The binder, a nanobody, covers a surface of a VOC family protein from Eubacteriales that is formed by one face of a helix, two neighbouring strands and adjoining loops. All structures and binding effects described here come from computation rather than measurement.

Target sequence: MHFNWCTLHVSNLEASVKFYEEIVGLSIDRHYFSGPDKEIIFMGTGETKLELIYQKDQNEISMGKDISIGFETESLEKLMELLKEKEIPVTGGPIQPNPSIRFIYVKDPDGLSVQFAEHIA

Starting nanobody: QVQLVESGGGVVQPGRSLRLSCAASGSLDQFIEYGWYRQAPGKQRELVASIRRISGKTNYADSVKGRFTISRDNSKNTMYLQMNSLKPEDTAVYYCYAISGYETPYGEVVEYDYWGQGTQVTVSS

The predicted pose of the binder on its target:
């Protein structure tokens, strides 16, 4: 078995693509319509993709508070500068539980918790 | 049946500007990507400029970077190519194009390409 993708139902496809491209650094892999009411984008170049689904008439998105998705960054310092420039608040951290890792949390456009971790040599 | 209709081509002197328009028969929201190709006599059709609808990211041929700008007006369902500092080597038939992708009832994704009829641009002294 492989972890193929994680699916996010999103309220605004443009806003979500902007976040995952500009903040996370993912690129669009596939983009298509599924019937008259659904638009689908897969993002990322690795084995595991992020699937974004926009569904017409889905007015409420509830991401839940007990889930997060995590990404590795080479520099939390540079990422935090970018987040400040884009006016995206850090919602958790920085937290350094030991000398080899530190991380922060932000919210994506629909309130999903996203973790960014830097491994320190 | 989606239709794309180009306009704005013509004969101009080197260094001048032209603006091409491409009117779509429906909303630009039906496309995932759109833009412009060109074909010079005796050459293969080549990409000039494209824009991805959702991200707004653009791609330009190296030969036109800094001189050409792709843009869109969703209220008119029209895309544009602003061509500045035109050179004789820009002489070609310019085609607007658009791409959609649709999932079939069997789960297969089929891509559809739409092309305009082309408009002649001639840059000569």
């Amino acid at each position: 078995m492989h972890f193929n993708w994680c699916t996010l139902h999103v309220s605004n496809l443009e806003a979500s693509v902007k976040f995952y491209e500009e903040i996370v650094g993912l690129s669009i892999d596939r983009h298509y319509f599924s019937g008259p009411d659904k638009e689908i984008i897969f993002m990322g170049t690795g084995e595991t993709k992020l699937e974004l689904i926009y569904q017409k008439d889905q007015n409420e998105i509830s991401m839940g508070k007990d889930i997060s998705i995590g990404f590795e960054t080479e520099s939390l310092e540079k990422l935090m500068e970018l987040l400040k420039e884009k006016e995206i608040p850090v919602t958790g951290g920085p937290i350094q539980p030991n000398p080899s890792i530190r991380f922060i949390y932000v919210k994506d456009p629909d309130g999903l918790s996203v973790q960014f971790a830097e491994h320190i040599a | 049946q989606v239709q794309l209709v180009e306009s704005g081509g013509g004969v101009v002197q080197p260094g001048r500007s032209l603006r091409l328009s491409c009117a779509a028969s429906g909303s630009l929201d039906q496309f995932i990507e759109y833009g412009w190709y060109r074909q010079a006599p005796g050459k293969q059709r080549e990409l000039v400029a494209s824009i991805r609808r959702i991200s707004g990211k653009t791609n330009y041929a190296d030969s036109v970077k800094g001189r050409f700008t792709i843009s869109r007006d969703n209220s008119k369902n029209t895309m544009y190519l602003q061509m500045n500092s035109l050179k004789p080597e820009d002489t070609a038939v310019y085609y607007c194009y658009a791409i959609s992708g649709y999932e079939t009832p069997y789960g297969e994704v089929v891509e559809y390409d739409y092309w305009g009829q082309g408009t002649q641009v001639t840059v000569s002294s």

Numbering runs sequentially along each chain, without an antibody scheme, and every mutation is in the binder. At the start, CDR1 lies against the target's His31 and Phe33, CDR2 reaches the helix and nearby strands, and CDR3 runs along the target strand from Tyr32 to Ser34. Each mutant is compared with the current lead, initially the starting nanobody.

E103M replaces a CDR3 glutamate that contacts the target's Tyr32, hydrogen bonds to Ser34 and pairs its backbone with Phe33. The mutant ranks about level and is not retained. Methionine loses Ser34 but keeps the other contacts, suggesting that the bond to the serine is dispensable.

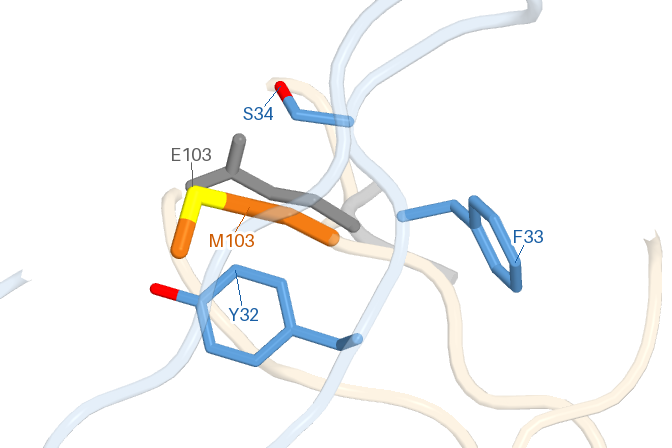
E103M beside the target's Tyr32, Phe33 and Ser34, with the old side chain in gray, the new one in orange and target residues in blue. The close-ups each come from a single predicted structure, whose polar contacts are dashed; the discussion ignores those that don't recur across predictions.

G101H adds a side chain to a CDR3 position that meets the target only through a backbone hydrogen bond with Phe33. This mutant ranks higher and becomes the current lead. Histidine preserves that bond, rests on the target's Tyr32 and hydrogen bonds to the backbone of His31. Covering more of the strand probably helps, and replacing glycine may also stiffen the loop.

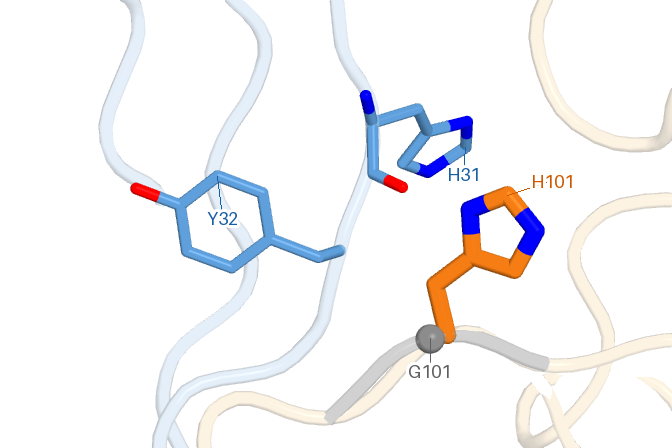
G101H with the target's His31 and Tyr32.

I32V shortens a CDR1 residue lying on the target's His31 and Phe33, while S100R replaces a CDR3 serine that grazes Phe33. The pair ranks lower. Valine reaches only His31, and arginine finds no stable partner. Either the lost packing or the added bulk and charge could be responsible.

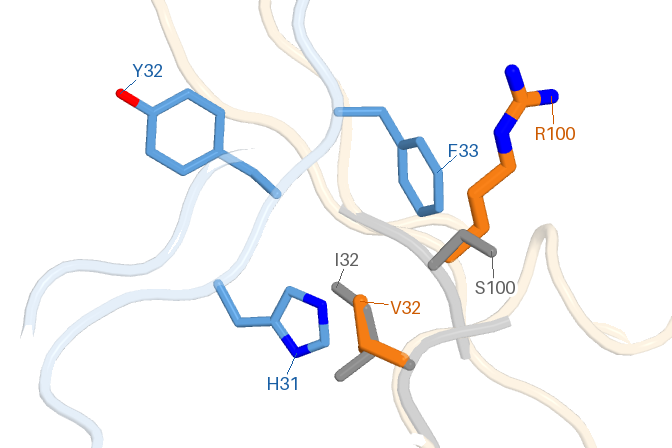
I32V and S100R near the target's His31, Tyr32 and Phe33.

I54T alters the CDR2 residue nestled among the target's Leu13, Val17, His31 and Ile41, and V109I enlarges a CDR3 contact with Tyr32. The result ranks far lower. Threonine loses Val17 and Ile109 stays on Tyr32, while the binder's Arg52 picks up the target's Ile28 and His31. A hydroxyl in a largely nonpolar pocket is the likelier cost, although the mutations are not separated.

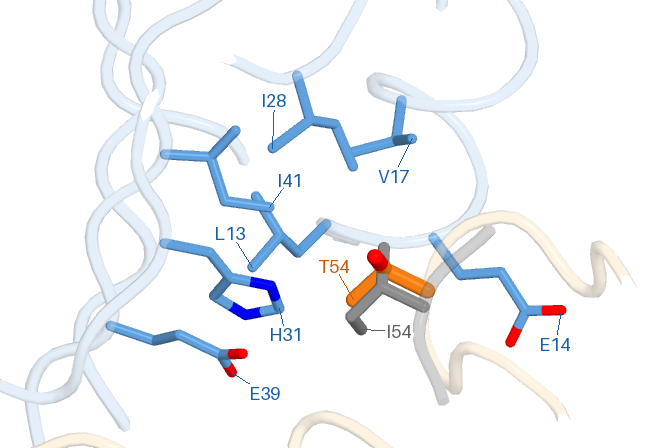
I54T among the target's Leu13, Val17, His31 and Ile41.

F31I changes a CDR1 residue at the fringe of the target's Phe33, and E103D shortens the glutamate alongside Tyr32, Phe33 and Ser34. Together they rank far lower. The complex cannot be modelled with confidence, so there are no reliable contacts to explain the drop.

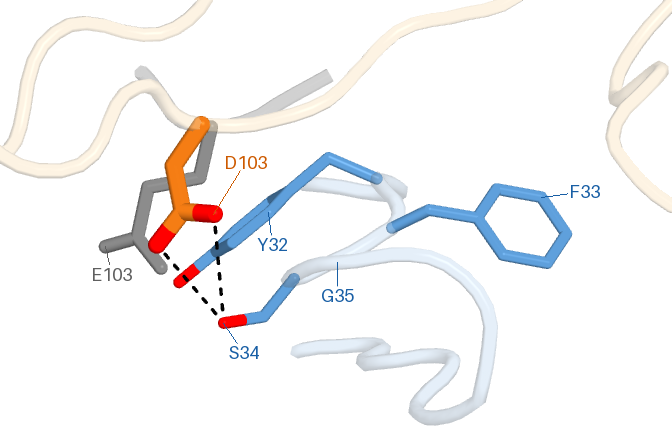
E103D with the target's Tyr32, Phe33, Ser34 and Gly35.

Q30R replaces a CDR1 glutamine that only skims the target's Phe33, and Y102E replaces a CDR3 tyrosine packed against the same ring. The double mutant ranks higher, and both mutations enter the current lead. Arg30 lies across Phe33 and hydrogen bonds to the backbone of the target's Gly35 and Pro36, whereas Glu102 hardly meets the ring. Arginine's long stem and hydrogen-bond donors plausibly suit an aromatic residue next to a loop, but its contribution is not isolated.

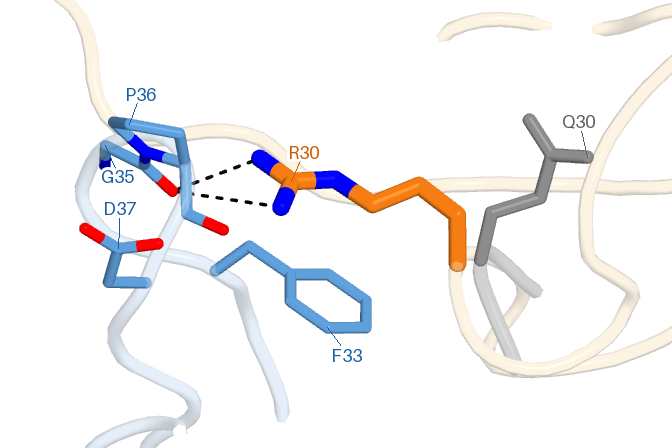
Q30R beside the target's Phe33, Gly35 and Pro36.

I32V, now alone, trims the isoleucine touching the target's His31 and Phe33. The ranking is essentially unchanged, and isoleucine stays. Valine again keeps only His31, which points to S100R as the earlier liability, though the background has since changed.

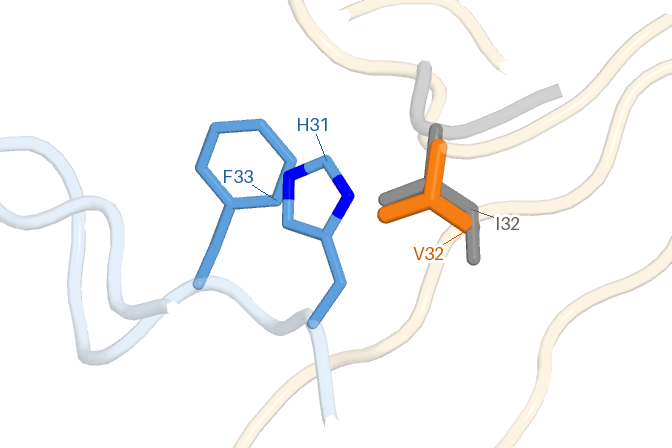
I32V with the target's His31 and Phe33.

F31Y adds a hydroxyl to the binder ring bordering the target's Phe33, and E103V removes the glutamate that bonds to Ser34. This combination ranks lower. Tyr31 remains peripheral, and Val103 keeps its packing and backbone pairing without the Ser34 bond. Methionine lost that bond at no evident cost, so valine's branched shape or the new tyrosine is the more plausible cause.

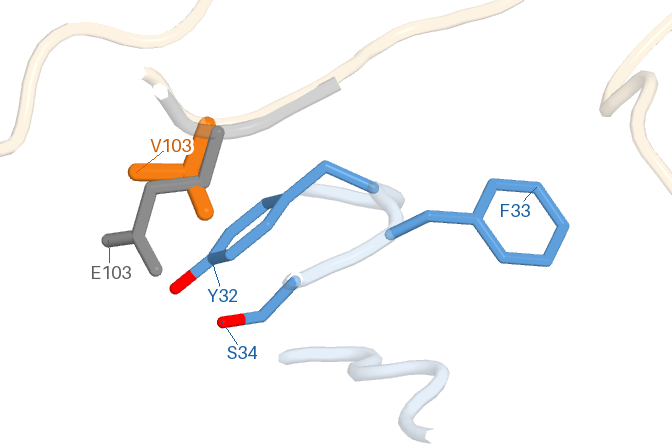
E103V against the target's Tyr32, Phe33 and Ser34.

R53K exchanges the CDR2 arginine that forms a salt bridge with the target's Glu39, and V109Y enlarges the valine on Tyr32. The mutant ranks far below the current lead. Both contacts survive, leaving the fall unexplained. Lysine may be a poorer geometric match for the carboxylate, or tyrosine may be too bulky.

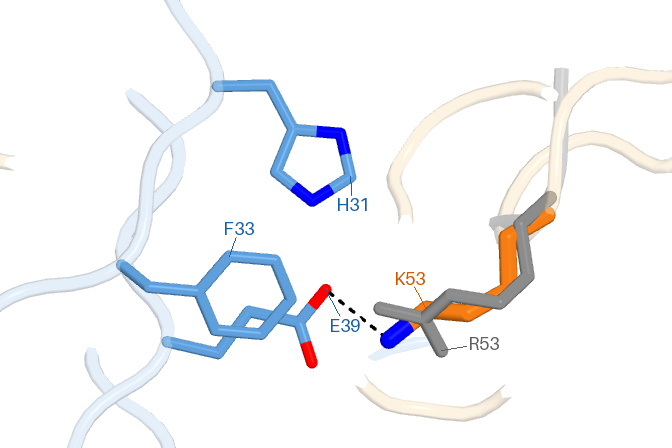
R53K with the target's His31, Phe33 and Glu39.

S55T modifies a CDR2 serine loosely adjoining the target's Glu21 and Ile28, while H101A truncates the histidine engaging His31, Tyr32 and Phe33. The ranking holds about steady, and neither is kept. Thr55 stays marginal, and the binder's Ile54 gains the target's Glu14. Ala101 loses the His31 bond but retains Tyr32 and the backbone pairing, so a small side chain may suffice here, unless the other changes compensate.

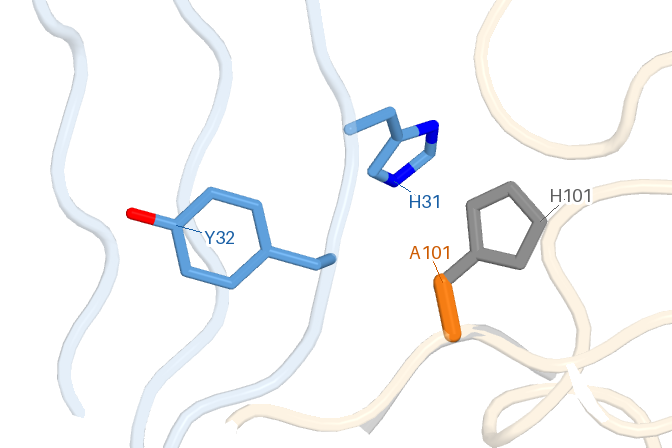
H101A beside the target's His31 and Tyr32.

S55A removes the hydroxyl from that same serine near the target's Glu21 and Ile28, and D113K reverses the charge of a CDR3 residue with no persistent target contact. The pair ranks higher and is carried forward as the current lead. Ala55 packs against the target's Lys18, and the binder's Arg52 gains a salt bridge to Glu21 and contact with Ile28. CDR2 may sit more snugly on the helix, although Lys113, still without a partner, could contribute indirectly.

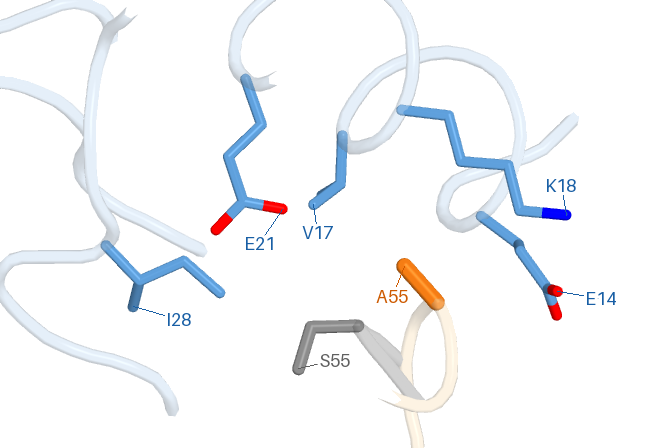
S55A near the target's Val17, Lys18, Glu21 and Ile28.

H101I and E103T replace both CDR3 residues that pair with the backbone of the target's Phe33, one also bonding to His31 and the other to Ser34. These mutations rank lower. Packing and backbone pairing persist, but both side-chain hydrogen bonds disappear. Each bond was lost earlier without an evident penalty, so their joint loss or the two branched side chains may be at fault.

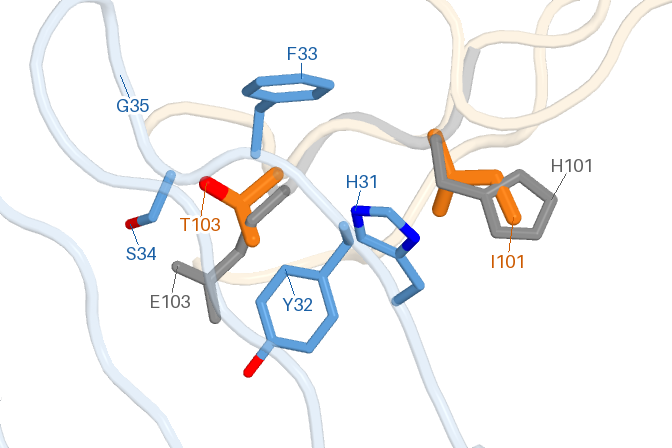
H101I and E103T along the target strand from His31 to Ser34.

I54V takes one carbon from the isoleucine contacting the target's Leu13, Val17, His31 and Ile41. This single mutant ranks lower. Valine keeps all four and adds Glu14, but the binder's Arg52 loses Glu21 and Ile28, and Ala55 loses Lys18. Isoleucine's full length apparently positions the rest of CDR2, consistent with the threonine result.

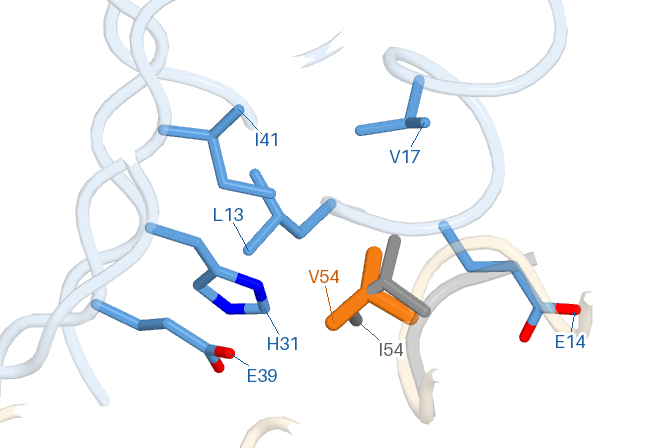
I54V among the target's Leu13, Glu14, Val17, His31 and Ile41.

T104N changes a CDR3 threonine that makes no lasting contact with the target. The mutant ranks about the same and is set aside. Asparagine is likewise unengaged, which probably explains the indifference.

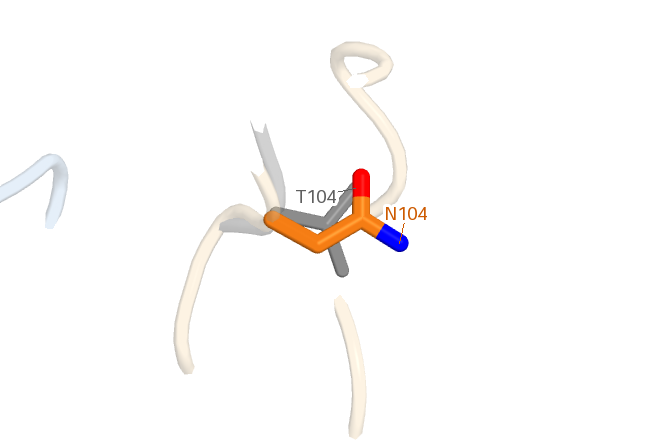
T104N, with no target residue close enough to be drawn.

I32V, at a position now touching only the target's His31, is combined with P105E, at a CDR3 proline outside the interface. No clear change in rank follows, and the current lead stands. Valine keeps His31 and glutamate gains no partner, so the interface seems little disturbed.

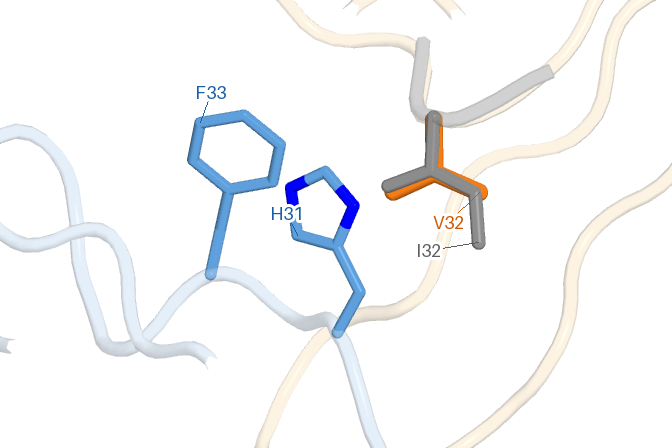
I32V near the target's His31 and Phe33.

S100A removes the hydroxyl from the serine at the edge of the target's Phe33. It ranks alongside the current lead and is not adopted. Alanine makes no regular contact, suggesting that the serine's light touch contributes little.

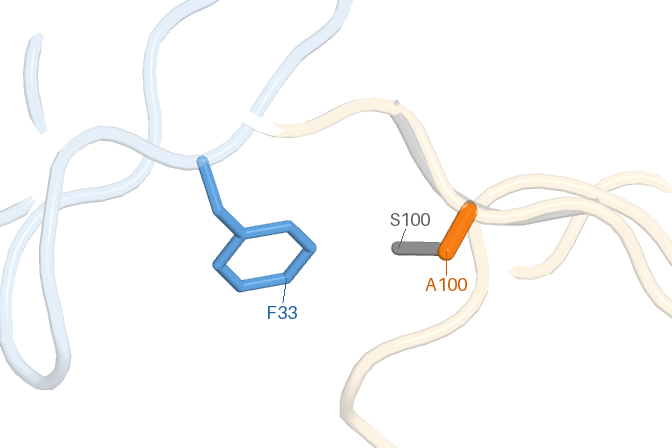
S100A with the target's Phe33.

The best design carries Q30R, S55A, G101H, Y102E and D113K. It ranks far higher than the starting nanobody, and its interface is predicted with confidence.

Final nanobody: QVQLVESGGGVVQPGRSLRLSCAASGSLDRFIEYGWYRQAPGKQRELVASIRRIAGKTNYADSVKGRFTISRDNSKNTMYLQMNSLKPEDTAVYYCYAISHEETPYGEVVEYKYWGQGTQVTVSS

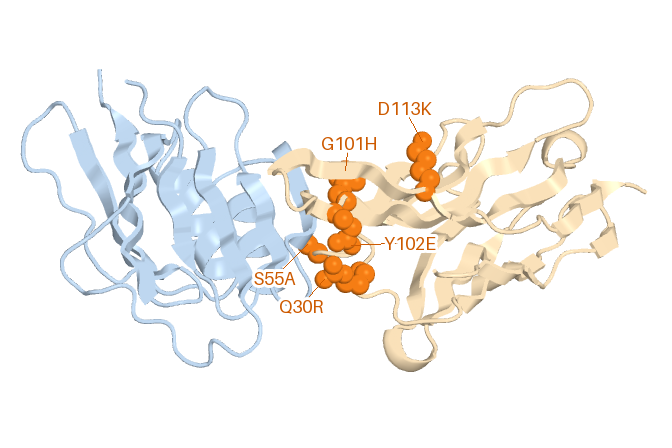
The final complex, with the target in pale blue, the binder in pale orange and the side chains that differ from the start as orange spheres.

Against this target, the predictions favor isoleucine at binder position 54, filling the pocket of Leu13, Val17, His31 and Ile41. Around it they favor positive side chains facing the target's acids, with Arg52 and Lys57 on Glu21 and Arg53 on Glu39, and a small nonpolar Ala55 against Lys18.

Along the target strand, they favor backbone pairing with Phe33 from binder positions 101 and 103, with histidine at the former and a long, unbranched residue such as glutamate or methionine at the latter. The binder's Val109 covers Tyr32, isoleucine or valine at 32 covers His31, and Arg30 spans Phe33 and the following loop. Binder positions 104 and 105 appear tolerant.

The clearest change to avoid is a shorter side chain at binder position 54. Arginine at 100, lysine at 53, larger residues at 109, replacements of Phe31, and short or branched residues at 103 also warrant caution, although each was tested only alongside another mutation.